Minibinder design against deoxyuridine 5'-triphosphate nucleotidohydrolase

Target sequence: MKIKIVKNNPFKLPEYETKGSAGVDLQANVESPVVLKPMERHLVPTGLFIEIPEGYEAQVRARSGLAIKHGISLVNGIGTIDSDYRGEIKVILINLGEKDFTINSGDRIAQMVFIKHEQADFELVEELNETERGAGGFGHTGV

Starting minibinder: VLRRPSPEERAEFNRVFRLFQRAVAEARARGFPDDDDEPPLPADAPIELYLQRAAEGRFSIQAFMQWAYRRYFLRQ

All structures and binding effects described here were inferred by computation, and none was observed in an experiment.

Round 1. R4E+N14E was far inferior to the starting design by the score, and no reliable complex was predicted. Binder R4 had rested on target M39, while N14 in helix 1 had hydrogen-bonded to target E98. A glutamate facing E98 probably brought like charges together, though the two mutations were not separated.

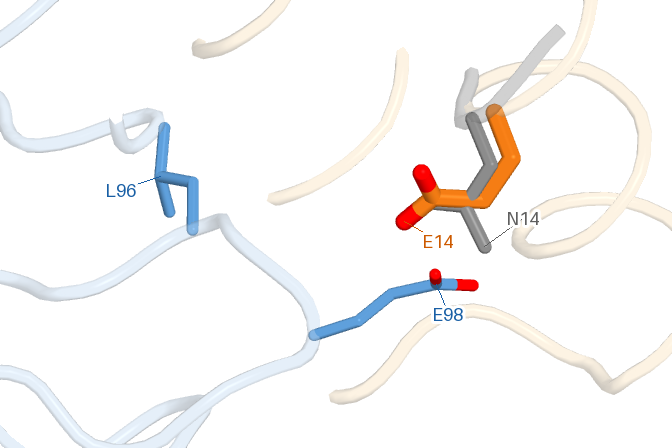
N14E beside target L96 and E98, with the old side chain in gray, the new one in orange and target residues in blue. Each close-up shows one of several predicted models, with close polar atoms joined by dashes; the text goes by what most predictions agree on, which may be fewer bonds.

Round 2. P5F+Y69T scored as inferior to the baseline, still the starting design, and its placement was uncertain. Binder P5 had touched target M39. Y69 in helix 3 had lain against target V75, N76 and L96, hydrogen-bonding to the N76 backbone. Threonine may have been too short for this surface, or the loop may have needed its rigid proline.

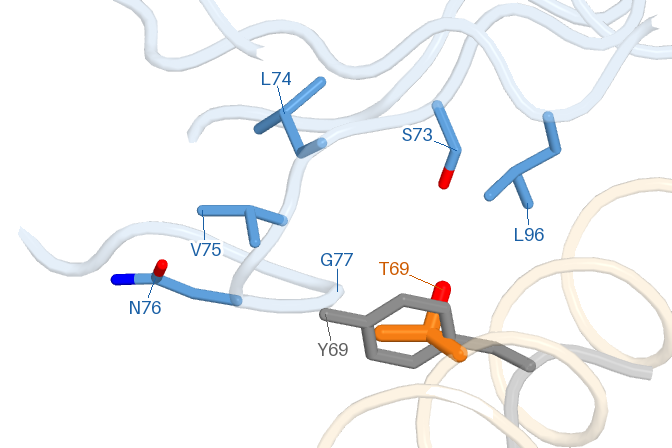
Y69T near target V75, N76 and L96.

Round 3. N14L+Y69L was superior by the score and became the baseline. Binder L14 stayed against target E98 without the hydrogen bond, and L69 kept only the contact with target L96. Elsewhere, binder L2 gained target V75, while R10 gained target M39 and a hydrogen bond to the G97 backbone. The pair may have let the binder seat better, and neither original hydrogen bond appeared essential.

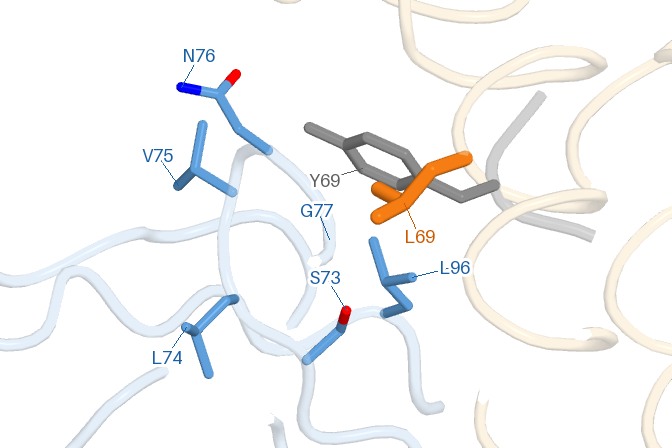
Y69L near target V75, N76 and L96.

Round 4. F17E+R28Y fell far below the baseline, leaving no dependable binding arrangement. In helix 1, binder F17 had covered target I68 and G71, whereas R28 had only grazed target S64 and I68. Putting a charge against a nonpolar patch was the likelier problem, although R28Y could have contributed.

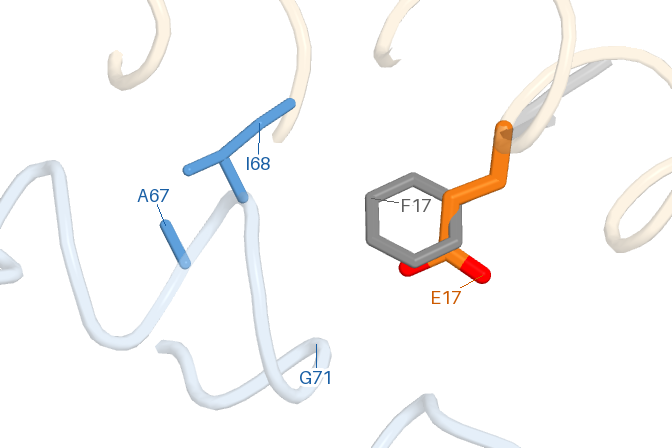
F17E beside target A67, I68 and G71.

Round 5. R10L was inferior by the score. The arginine in binder helix 1 had leaned on target M39 and hydrogen-bonded to the backbone of L96 and G97, whereas leucine held no lasting contact. This site seemed to call for a long side chain able to donate hydrogen bonds to backbone oxygens.

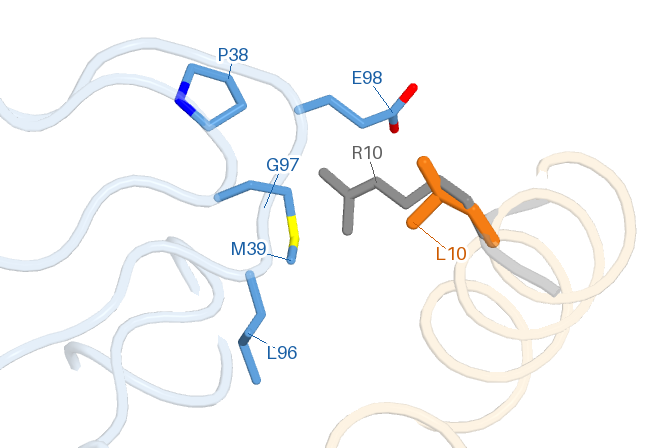
R10L near target M39, L96 and G97.

Round 6. R10L+D36E also scored as inferior to the baseline. Binder L10 again lost the arginine's contacts. In the binder's loop, D36 had made no persistent contact, and the longer E36 merely brushed target S64 and Q111, apparently too little to compensate.

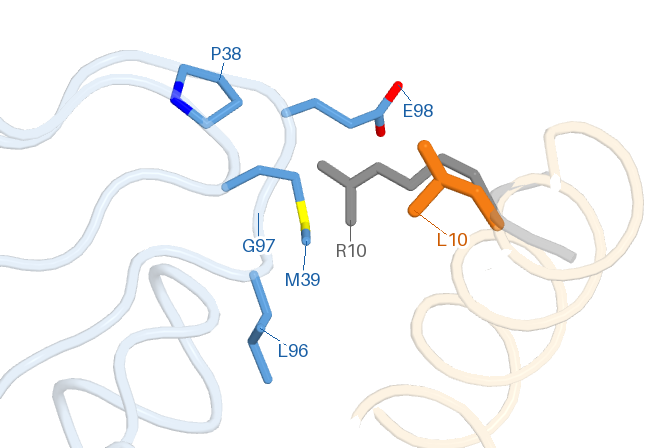
R10L, from the double mutant, near target M39, L96 and G97.

Round 7. By the score, I61M was far inferior. In binder helix 3, I61 had sat on target S64 and I68, and methionine kept both while adding A67. However, binder F20 lost target I68 and binder M65 lost A67. The longer, more flexible chain may have displaced its neighbours, so an added contact came at the expense of the surrounding cluster.

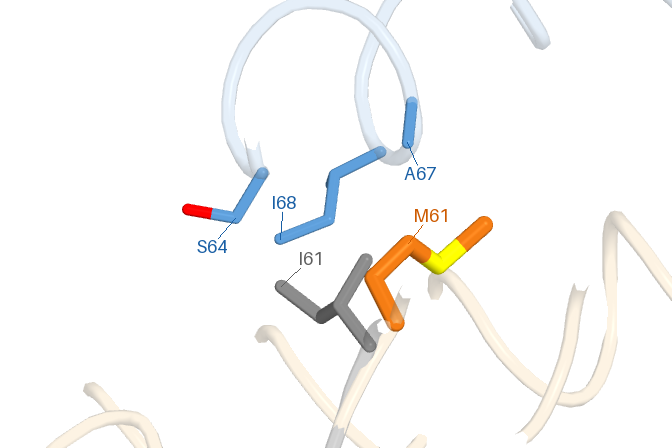
I61M beside target S64, A67 and I68.

Round 8. F17M proved inferior to the baseline. Where the binder's ring had pressed on target I68 and G71, methionine only skimmed these residues and A67, and binder V24 lost its hold on I68. Hydrophobicity alone seemed insufficient. A broad ring probably suited the surface left open by the target's glycine.

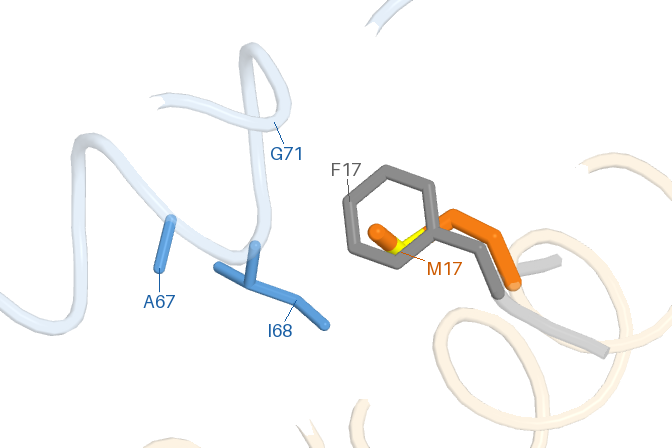
F17M beside target A67, I68 and G71.

Round 9. F13V+F20A gave a far inferior score and no trustworthy model of the complex. Binder F13 had met target L96, and F20 had met target I68. Shrinking both rings presumably stripped nonpolar coverage from two parts of helix 1, but their individual importance remained unknown.

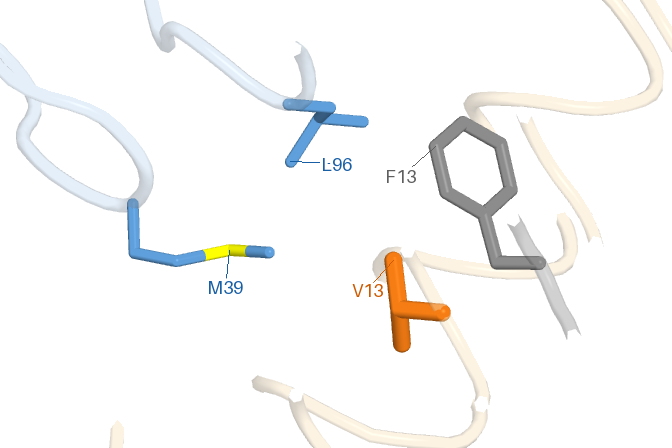
F13V near target M39 and L96.

Round 10. L2G+Q21V ranked far beneath the baseline. In the binder's N-terminal loop, L2 had contacted target R41, V75 and I94, and glycine kept none of them. In helix 1, V21 still touched target I68 but could not reproduce the hydrogen bond from Q21 to its backbone. Binder F17 also lost I68. Damage at either site could have accounted for the result.

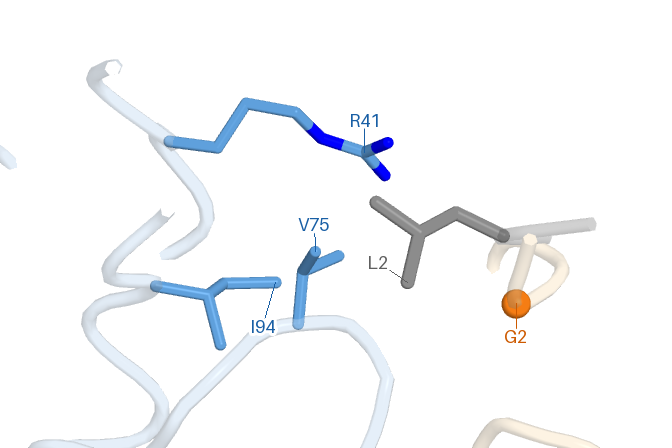
L2G near target R41, V75 and I94.

Round 11. Q21I+D36Y was likewise far inferior by the score. Binder I21 retained contact with target I68 without the backbone hydrogen bond, and Y36, like the aspartate before it, found no stable partner. A new salt bridge from binder D37 to target R61 did not rescue the design. Together with round 10, this suggested that the amide of Q21 mattered, though neither round isolated it.

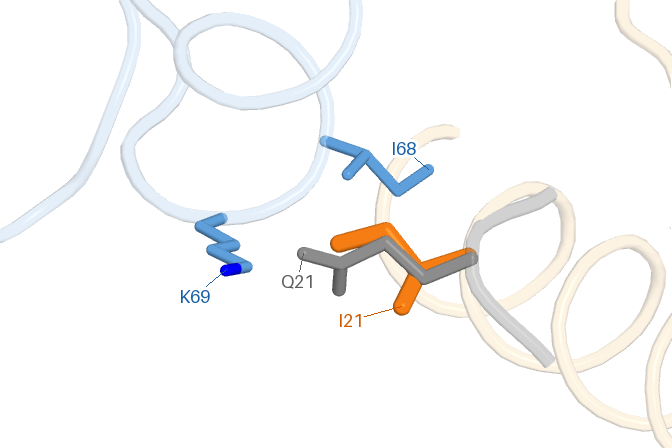
Q21I beside target I68 and K69.

Round 12. With R10M+F17L, the score was far inferior and the binder had no well-defined position. The pair removed both the hydrogen-bonding group that had reached the backbone of target L96 and G97 and the ring that had covered I68 and G71. Earlier substitutions at each binder position had been unfavorable, so both may have contributed.

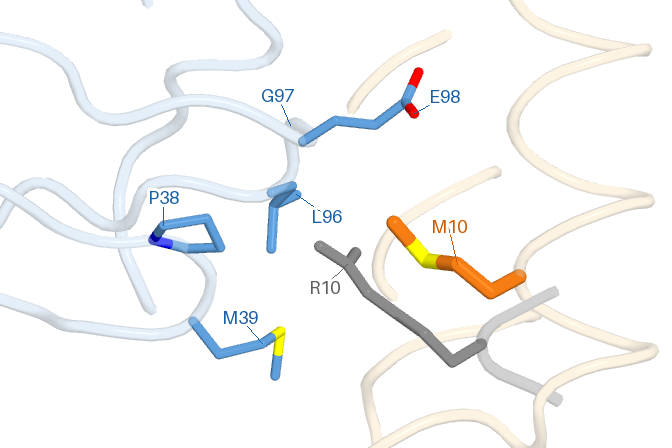
R10M near target M39, L96 and G97.

Round 13. L2F+Q62L scored as superior and replaced the round 3 design as the baseline. Binder F2 kept the leucine's contacts with target R41, V75 and I94 and added M39. In helix 3, Q62 had by then been hydrogen-bonding to the backbone of target A62, and L62 instead nestled against A62 and S64. Greater nonpolar coverage was a plausible explanation, with the credit undivided between the two sites.

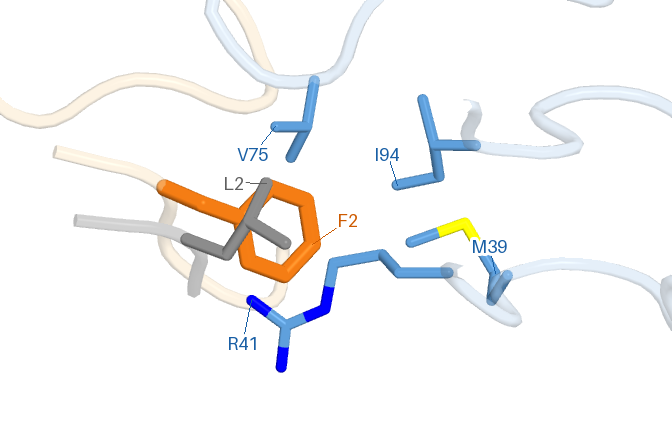
L2F among target M39, R41, V75 and I94.

Round 14. R10M alone was inferior to the new baseline by the score. Methionine preserved contact with target M39 but lost the hydrogen bonds to the L96 and G97 backbone. Contacts gained by binder Q66 with target I78 and by binder L69 with target L96 did not make up the difference. As with leucine, the missing polar tip was the likely cost.

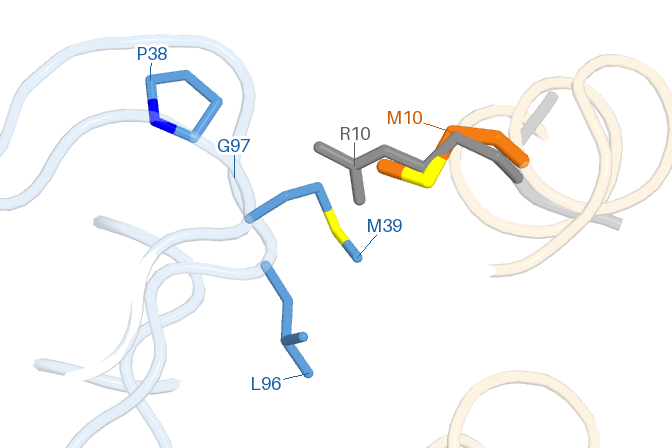
R10M near target M39, L96 and G97.

Round 15. F2H+R10I came out far inferior, with no convincing pose. Binder F2 had occupied the largely nonpolar patch of target M39, R41, V75 and I94, which probably suited polar histidine less well. Isoleucine at binder position 10 could not supply the arginine's backbone hydrogen bonds either.

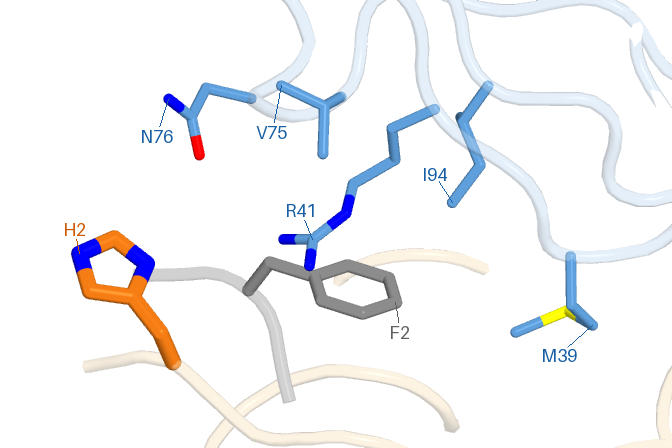
F2H, laid onto the earlier design's pose, near target M39, R41, V75 and I94.

Round 16. The score placed R4K+Q21Y far below the baseline, and the complex could not be modelled with confidence. Binder R4 had only lightly touched target M39, and lysine conserved its charge. Suspicion therefore fell mainly on Q21Y, which put a bulky ring where an amide had bonded to the backbone of target I68.

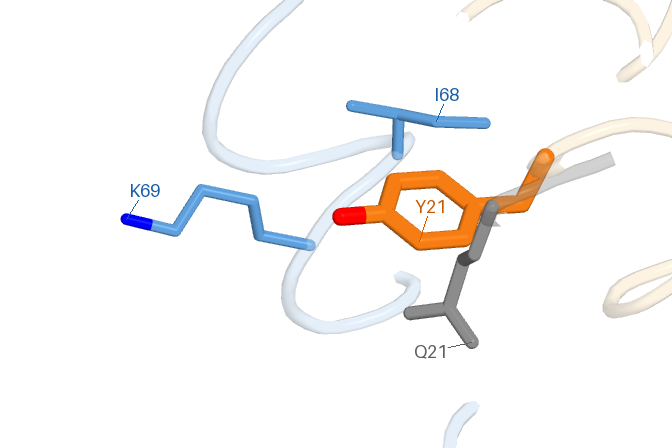
Q21Y beside target I68 and K69.

Round 17. F2E+I61L was far inferior by the score and yielded no reliable pose. Glutamate replaced the binder ring lying on target M39, V75 and I94, a poor chemical match despite the nearby target R41. Leucine shifted the branching of the binder side chain that had met target S64 and I68, a position already sensitive to methionine. Either could have been responsible.

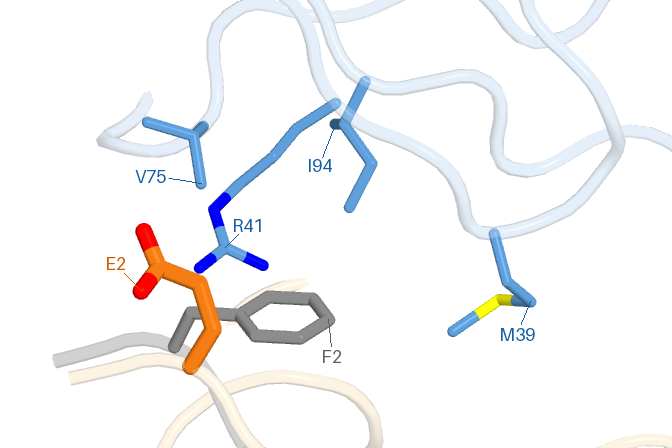
F2E among target M39, R41, V75 and I94.

Round 18. Q21W+L62N finished far behind the baseline, again without a credible complex. Tryptophan was probably too bulky to mimic the hydrogen bond from binder Q21 to target I68. Asparagine also put a shorter-reaching polar group where binder L62 had lain against target A62 and S64, so the cause remained ambiguous.

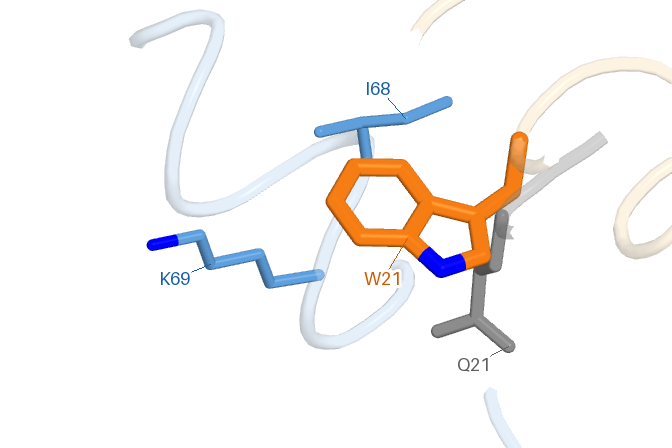
Q21W beside target I68 and K69.

Round 19. D34N was superior by the score and became the baseline. In the binder's loop, D34 had scarcely reached target S64, whereas N34 hydrogen-bonded to it. Asparagine has nearly the same shape but can donate as well as accept hydrogen bonds. Removing one charge from a run of acidic residues may also have helped the loop settle.

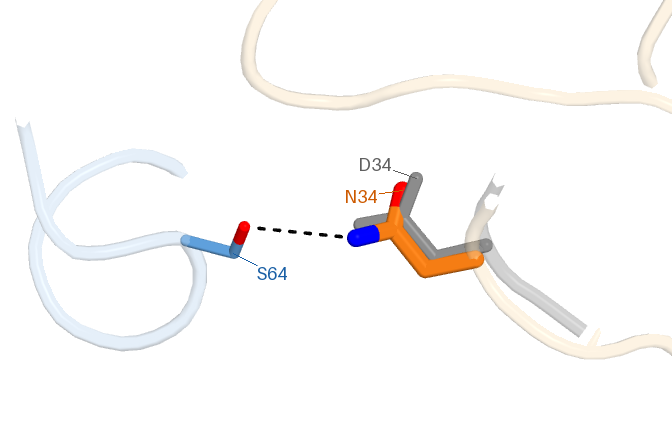
D34N beside target S64.

The best design overall came from round 19 and carried L2F+N14L+D34N+Q62L+Y69L. It was far superior to the starting design by the score, and its interface was predicted with confidence.

Final minibinder: VFRRPSPEERAEFLRVFRLFQRAVAEARARGFPNDDDEPPLPADAPIELYLQRAAEGRFSILAFMQWALRRYFLRQ

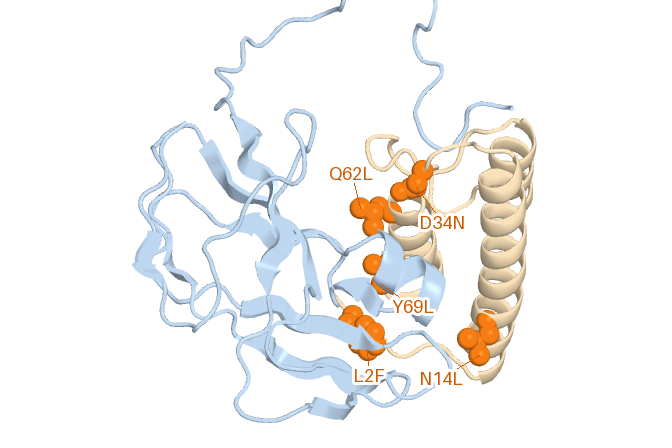
The final complex, with the target in pale blue, the binder in pale orange and side chains that differ from the start as orange spheres.

The predictions favored nonpolar coverage of two target regions. Around target A67, I68 and G71, the binder used F17, F20, V24, I61 and M65, and single mutations supported keeping the ring at 17 and isoleucine at 61. Around target M39, V75, I94 and L96, it used F2, P5, F13, L69 and F73. Phenylalanine at binder position 2 and leucines at 14, 62 and 69 were favored, although each arrived as part of a pair.

The favored polar contacts were specific. Binder R10 bonded to the backbone of target L96 and G97, and Q21 to the backbone of I68, with the evidence for Q21 resting on double mutants. Target S64 favored asparagine over aspartate at binder position 34 and also bonded to binder D36 in the final model. Binder R18 formed a salt bridge with target E98 but was never varied.

The predictions argued against nonpolar replacements for binder R10, aliphatic or aromatic replacements for Q21, and reshaping I61. They also discouraged shrinking the interface phenylalanines, putting polar or charged groups at binder positions 2 and 17, and placing an acid opposite target E98, though much of that evidence came from paired mutations.